Client: The surface my nanobody covers includes a short strand, neighboring helices and nearby loops of a DUF3806 domain-containing protein from Micromonosporaceae.

The target is: MSQFFDRFRRPAEPTDEETAEAMRDLAEVFRSGSKAEGVPFGWGPDEADRLDGLCDAFLATGPTAERRHSVVMSMGAFLGELLVRNGGGLWAYDTKENAAVVVLPNGLRAFPHNKVAKRLDLGPEQSISAFYRYALTRE

The starting nanobody is: QVQLQESGGGLVQAGGSLRLSCVASGRGLSTNNIVWFRQAPGKERKFVAAIRGGSIEYAESVKGRFTISRDNAKNTVHLQMNSLKPEDTAVYYCHSRIEKYDVSYWGKGTQVTVSS

Backbone model:
Amino acid sequence: MSQFFDRFRRPAEPTDEETAEAMRDLAEVFRSGSKAEGVPFGWGPDEADRLDGLCDAFLATGPTAERRHSVVMSMGAFLGELLVRNGGGLWAYDTKENAAVVVLPNGLRAFPHNKVAKRLDLGPEQSISAFYRYALTRE
Amino acid sequence: QVQLQESGGGLVQAGGSLRLSCVASGRGLSTNNIVWFRQAPGKERKFVAAIRGGSIEYAESVKGRFTISRDNAKNTVHLQMNSLKPEDTAVYYCHSRIEKYDVSYWGKGTQVTVSS
């Protein structure tokens, strides 16, 4: 049997609008949590460059699986929201990948949660800064 | 400009053949990992065939009739569709996931219509 879902017959998946609202909320969770730790984040185009170091600091704390998942969700949402605000992206729900994605003006679909997860799992070769700059490159 | 562009669709009678092309253009986009999907009206997008590095995979419904191949010199993947049936009628999309950068692209699709 094929691995393909009948996505139009599954229990309700979020609409693109619902996805965008949830991601904005999670991005604010990230910002509030980071501010509480003394590391405030804004929405400027260079904020993503600060996330690699934050991942290294987070990993040094020896986090539980639950804390790791929470950071993937909130930091991924923040990273994606930076693409929305600075790159002209729009959140969407990708039913094939069963994930929130950012669709950029050139049609590229970026997966910020996957990138954060890889950065945490595989280390600096999975740079968040490199992902962000690639996604914003028009050429 | 980074994009995938499909071509080669059209109207064909049952039993006929069509050859679809997916051309990758732009920075960092290649045809090393290309998946064809198709979507009939009112239905979900379904897997057809994939070429991933050296591996090739087909949906059971097209095995033996469709052949996927890559032309690296032209950065193009082809889908040769033989023995076409009316149930193959759909918009055919090519898709690429760029694992290094956690991004993907969809082409805009090409219509294939098979008349009985």

Consultant: CDR3 lies along the target's strand, Gly107 to Ala110, and reaches helices bearing Lys115, Lys118, Phe131 and Tyr134. Numbering is sequential along each chain, with no antibody scheme. All structures and outcomes here come from computer prediction, not laboratory measurement. Each step is compared with the template, the best design so far.

Client: The first step is Gly28Asn/Glu99Arg. Gly28 in CDR1 has no steady contact, while Glu99 in CDR3 makes a backbone hydrogen bond and a salt bridge with the target's Lys118. What happens?

Consultant: The modelled interface deteriorates sharply, leaving no reliable pose. Arginine facing lysine could turn attraction into repulsion, though Asn28 may share the blame.

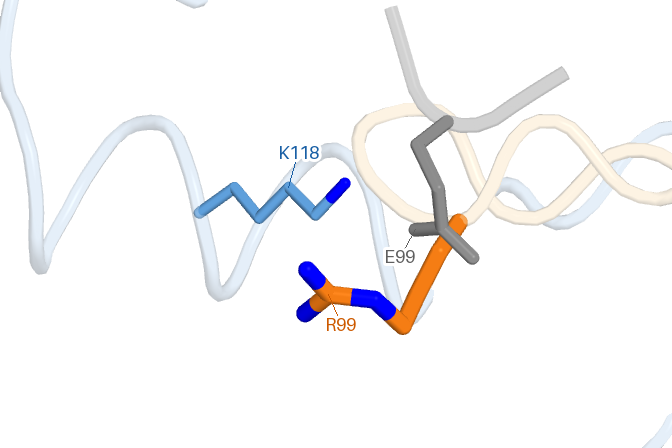
Glu99Arg overlaid on the template's pose near Lys118, with the old side chain gray, the new orange and target residues blue. The close-ups each come from a single predicted structure, whose polar contacts are dashed; the text follows the consensus of the predictions, so the two can differ.

Client: And Gly28Arg/Val103Met? Val103 in CDR3 rests against the target's Leu108, Ala110 and Tyr134.

Consultant: This is expected to be a stronger binder and becomes the template. Met103 keeps those contacts and adds Arg109, Phe131 and Ala135, so its longer, flexible side chain probably fills the hydrophobic patch better. Arg28 hydrogen-bonds to the backbone of Tyr134 and Thr137 and forms a salt bridge with Glu139. Either mutation could be responsible.

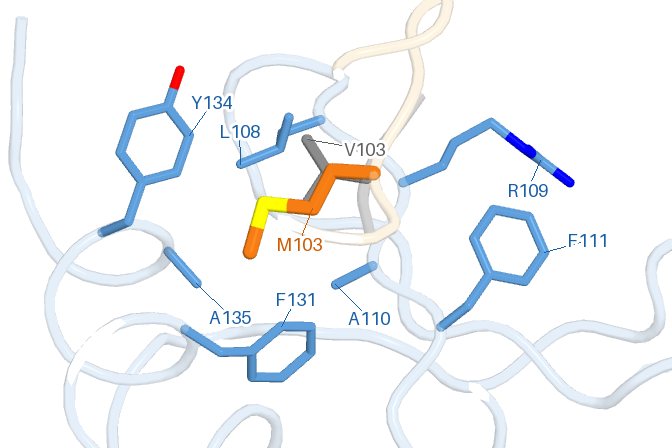
Val103Met among the target's Leu108, Ala110, Phe131, Tyr134 and Ala135.

Client: What about Arg28Asp/Tyr105Pro? Arg28 has those new contacts, and Tyr105 in CDR3 lies on the target's Gly107 and Leu108.

Consultant: The calculation strongly disfavors the pair and finds no dependable pose. Aspartate may be repelled by Glu139, and proline may distort the backbone beside the target's strand.

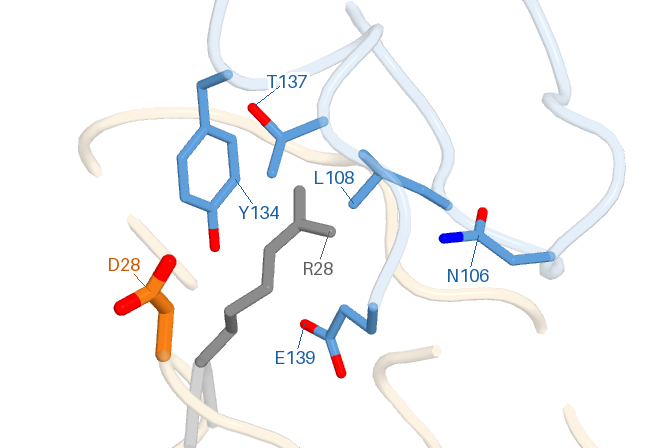
Arg28Asp overlaid on the template's pose near the target's Tyr134, Thr137 and Glu139.

Client: Next is Tyr101Leu/Tyr105Gln. In this template, Tyr101 in CDR3 sits against the target's Ala130, Phe131 and Tyr134, and Tyr105 still covers Gly107 and Leu108. How does it fare?

Consultant: It is expected to be a weaker binder. Leu101 retains only Tyr134, Gln105 only Leu108, and Arg28 loses its hydrogen bonds to the target's backbone. The smaller side chains probably cover less nonpolar surface.

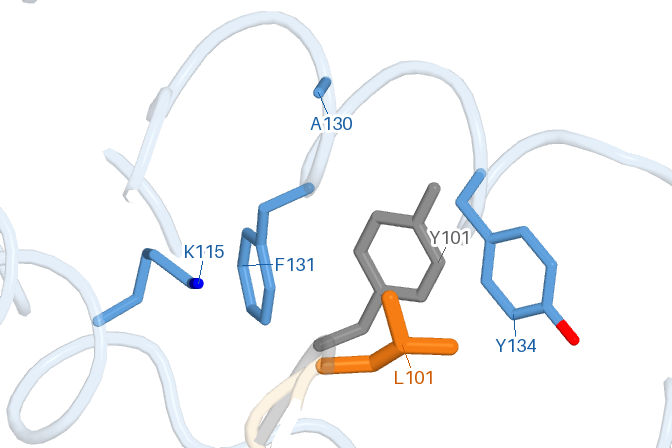
Tyr101Leu beside the target's Ala130, Phe131 and Tyr134.

Client: Ile98 in CDR3 also touches the target's Tyr134. What does Ile98Met do?

Consultant: It is predicted to be harmless, with no clear gain, so the template stays. Met98 meets Leu108 instead, and Tyr101 loses touch with Ala130. One hydrophobic contact seems to substitute for another.

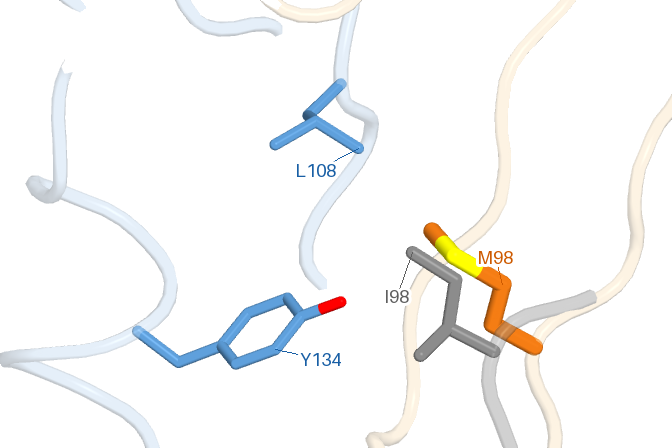
Ile98Met with the target's Leu108 and Tyr134.

Client: Lys100 in CDR3 only grazes the target's Lys115 and Gln126. How about Lys100Tyr?

Consultant: The modelled interface improves, and this becomes the template. Tyr100 makes a backbone hydrogen bond to Lys115, hydrogen-bonds to the backbone of Glu125 and leans on Gln126. The ring probably supplies packing while placing its hydroxyl within reach of that loop. Removing a positive charge near Lys115 may also help.

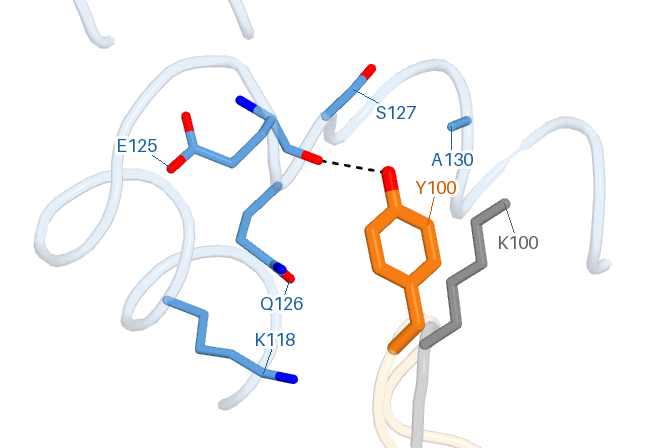
Lys100Tyr near the target's Glu125, Gln126 and Ser127.

Client: Then Arg27Tyr/Tyr101Val? Arg27 in CDR1 just brushes the target's Glu139, and Tyr101 lies on Ala130, Phe131 and Tyr134.

Consultant: Together they are predicted to be very harmful, and no convincing pose emerges. I suspect valine is too short to replace the ring, but Tyr27 could contribute.

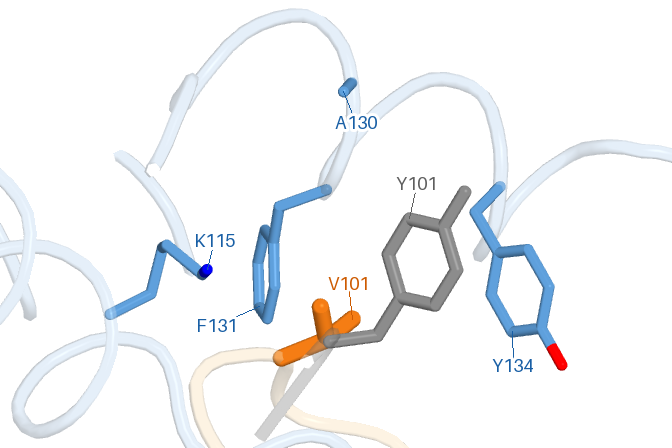
Tyr101Val overlaid on the template's pose near the target's Ala130, Phe131 and Tyr134.

Client: What about Tyr101Leu alone, replacing that same ring on Ala130, Phe131 and Tyr134?

Consultant: The modelled interface deteriorates severely, with no trustworthy pose. This isolates position 101: hydrophobicity alone seems insufficient, and a broad ring probably suits the helix face better. The contacts don't explain why the earlier pair containing Leu101, made on a different template, suffers less.

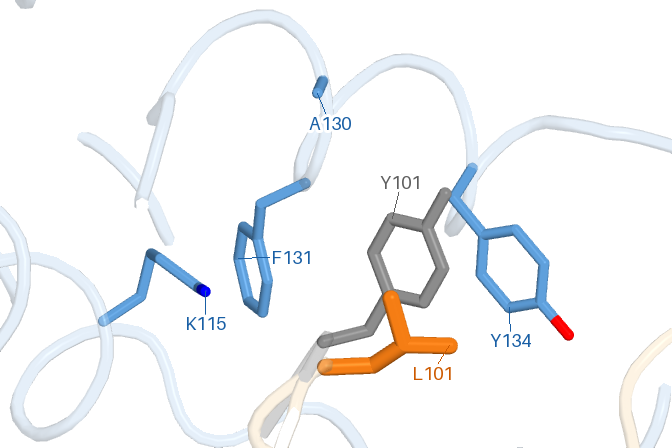
Tyr101Leu with the target's Lys115, Ala130, Phe131 and Tyr134.

Client: Ser104 in CDR3 hydrogen-bonds to the target's Arg109, backbone to backbone. What follows from Ser104Gly?

Consultant: A much weaker binder is expected, and its placement is uncertain. Glycine can make the same bond, so the contacts don't explain this. Its extra flexibility may loosen the segment that pairs with the target's strand.

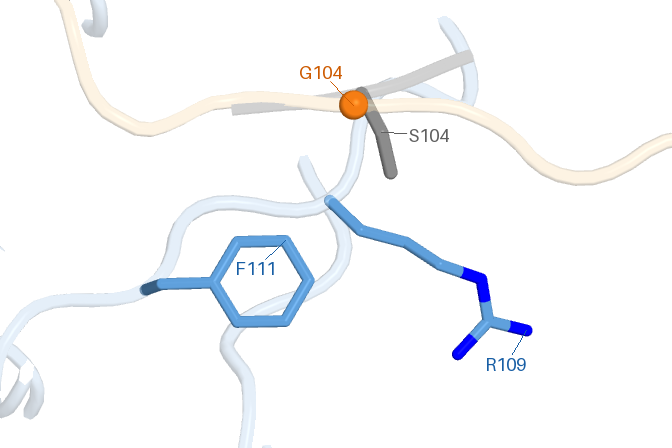
Ser104Gly beside the target's Arg109 and Phe111.

Client: And Met103Val? Met103 spans the target's Leu108, Arg109, Ala110, Phe131, Tyr134 and Ala135.

Consultant: The reversion is heavily disfavored by the calculation, which settles on no clear pose. That supports a role for methionine's reach in the earlier gain. The starting design does dock with valine, though, so the size of the penalty apparently depends on the surrounding sequence.

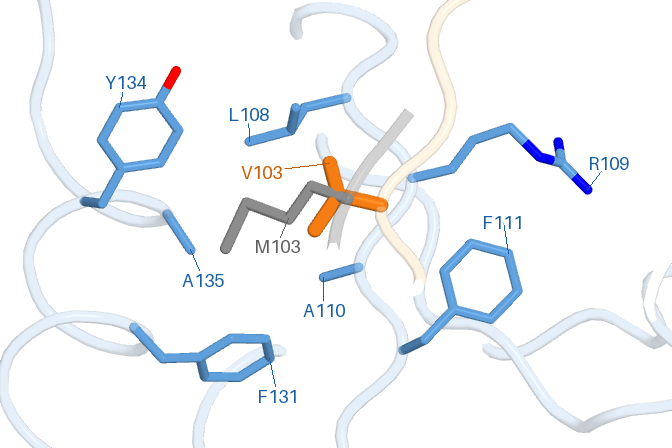
Met103Val overlaid on the template's pose among the target's Leu108, Ala110, Phe131 and Tyr134.

Client: What does Tyr100Glu do, given that Tyr100 engages the target's Lys115, Glu125 and Gln126?

Consultant: It is predicted to be harmful. Glu100 only skims Lys115 and Gln126, much as lysine does. Since both charges fare worse than tyrosine, the ring and hydroxyl probably matter more than charge here.

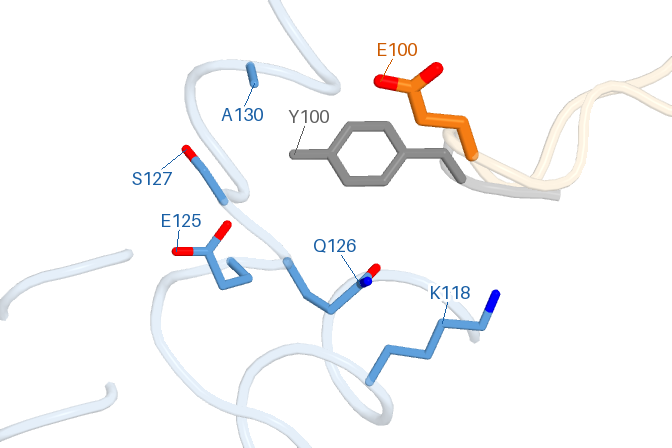
Tyr100Glu near the target's Lys118, Glu125 and Gln126.

Client: Now Arg97Tyr/Asp102Glu, both in CDR3. Arg97 forms a salt bridge with the target's Glu97 but sits near its positive Lys96. Asp102 pairs backbones with Phe111, touches Asn114 and makes salt bridges with Lys115 and Lys118. What is the result?

Consultant: The calculation favors this pair, making it the template. Tyr97 settles against Phe111. Glu102 keeps the backbone bond and the Lys118 salt bridge, and packs against Asn114, Lys115 and Lys118. Aromatic packing and relief from repulsion may outweigh the lost salt bridges, but neither mutation can be credited alone.

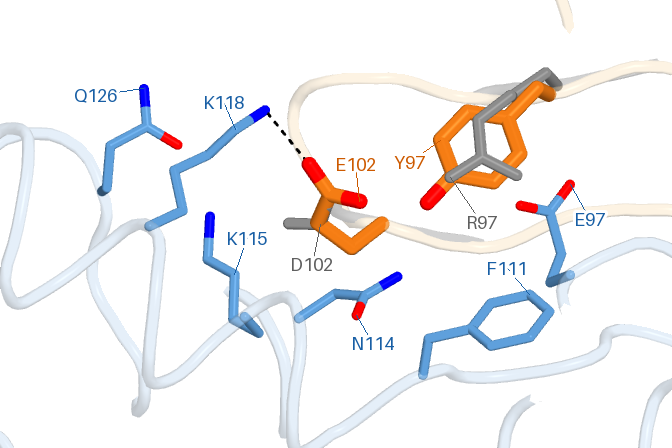
Arg97Tyr/Asp102Glu with the target's Glu97, Phe111, Asn114, Lys115 and Lys118.

Client: How about Arg28Tyr/Glu99Asp? By now Arg28 simply rests on the target's Tyr134 and Thr137, and Glu99 has just its backbone hydrogen bond to Lys118.

Consultant: The modelled interface is about as good as before, and the template stands. Tyr28 hardly reaches Tyr134, while Asp99 keeps the hydrogen bond and adds a salt bridge with Lys118. A loss and a gain may cancel, or both may matter little.

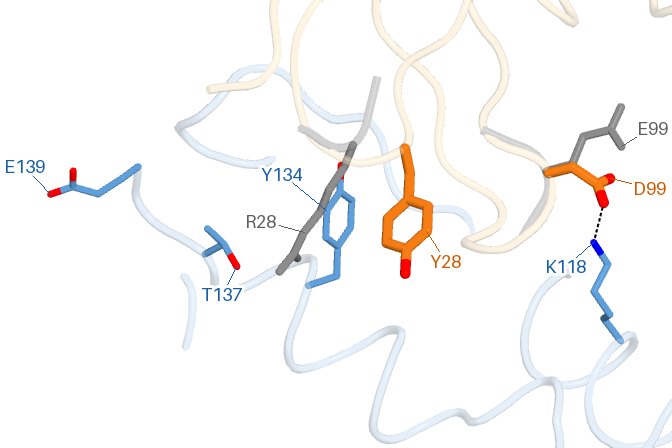
Arg28Tyr/Glu99Asp with the target's Lys118, Tyr134, Thr137 and Glu139.

Client: And Arg27Lys/Tyr101Ser? Arg27 remains at the fringe of the target's Glu139, and Tyr101 on Ala130, Phe131 and Tyr134.

Consultant: This is expected to be a far weaker binder, with no credible pose. Lysine preserves the charge at a marginal contact, so the likelier cause is small, polar serine replacing the ring.

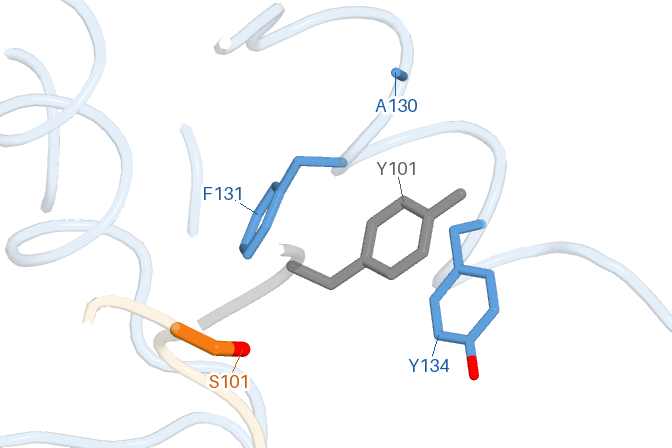
Tyr101Ser overlaid on the template's pose near the target's Ala130, Phe131 and Tyr134.

Client: What happens with Arg28Leu/Tyr100Leu? Arg28 touches the target's Tyr134 and Thr137, and Tyr100 its Lys115, Glu125 and Gln126.

Consultant: The modelled interface deteriorates. Leu28 keeps only Tyr134, and Leu100 only the backbone hydrogen bond to Lys115. Losing the hold on Glu125 and Gln126 is a plausible cause, as with glutamate, although Leu28 may add to it.

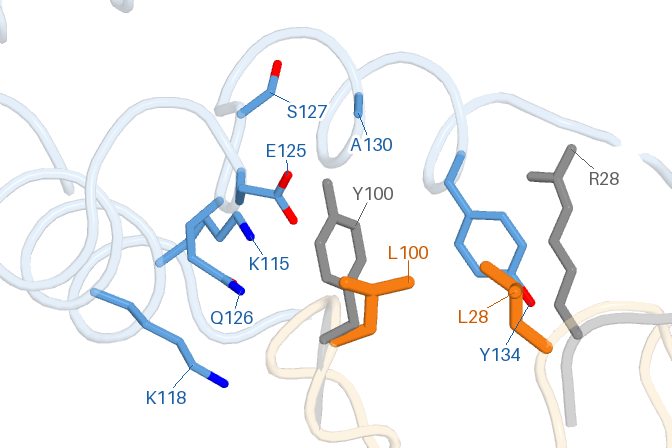
Arg28Leu/Tyr100Leu with the target's Lys115, Glu125, Gln126 and Tyr134.

Client: What of Arg28Thr/Tyr105Pro? Arg28 is as before, and Tyr105 now hydrogen-bonds to the backbone of the target's Asn106 besides covering Gly107 and Leu108.

Consultant: The pair is predicted to be very harmful and yields no reliable pose. Proline is common to this setback and an earlier one, and its rigid backbone may disrupt the neighboring strand pairing. Both variants also replace Arg28, so that remains an inference.

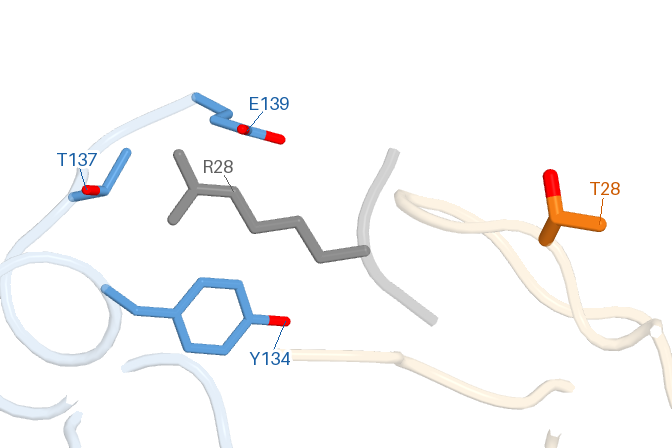
Arg28Thr overlaid on the template's pose near the target's Tyr134, Thr137 and Glu139.

Client: And Tyr105Ile, starting from those same contacts with Asn106, Gly107 and Leu108?

Consultant: It is predicted to be helpful and becomes the template. Ile105 stays on Gly107 and Leu108 but gives up the Asn106 hydrogen bond. Elsewhere, Arg27 gains a backbone hydrogen bond to the target's Tyr134, and Tyr97 a hydrogen bond to Asn114. Isoleucine is nonpolar and suits an extended backbone, which may seat CDR3 better.

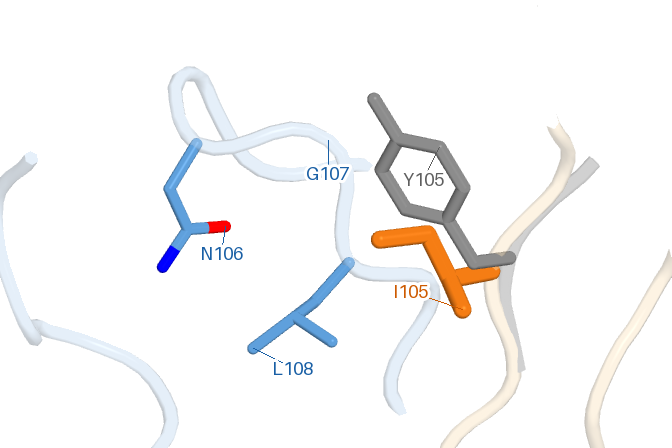
Tyr105Ile beside the target's Asn106, Gly107 and Leu108.

Client: Which design is best overall?

Consultant: That one, carrying Gly28Arg/Arg97Tyr/Lys100Tyr/Asp102Glu/Val103Met/Tyr105Ile. Its modelled interface is confident, and it is expected to be a much stronger binder than the start.

Its sequence is: QVQLQESGGGLVQAGGSLRLSCVASGRRLSTNNIVWFRQAPGKERKFVAAIRGGSIEYAESVKGRFTISRDNAKNTVHLQMNSLKPEDTAVYYCHSYIEYYEMSIWGKGTQVTVSS

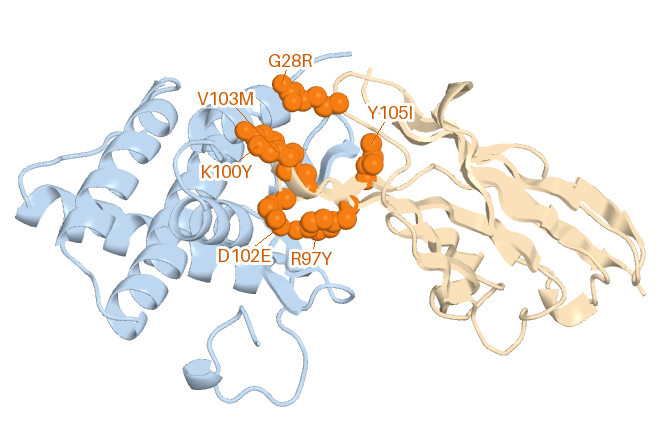
The whole final complex, with the target pale blue, the binder pale orange and side chains that differ from the start as orange spheres.

Client: So what does this target want from a binder?

Consultant: The predictions favor a CDR3 that pairs its backbone with the target's Arg109 and Phe111 through positions 104 and 102, with serine preferred to glycine at 104. They favor Tyr101's broad ring on Ala130, Phe131 and Tyr134, long hydrophobic Met103 between strand and helix, and branched Ile105 on Gly107 and Leu108. Tyr100 suits the loop at Glu125 and Gln126.

The favored designs also keep acidic residues at 99 and 102 near Lys118, and the best has Tyr97 against Phe111, though its benefit is inseparable from Glu102's. Position 98 accepts isoleucine or methionine, and the evidence for Arg28 is less firm.

The calculations argue against shrinking 101 or 103, putting lysine or glutamate at 100, and placing glycine at 104. On evidence from paired mutations only, they also discourage proline at 105, a positive charge at 99 and a negative one at 28.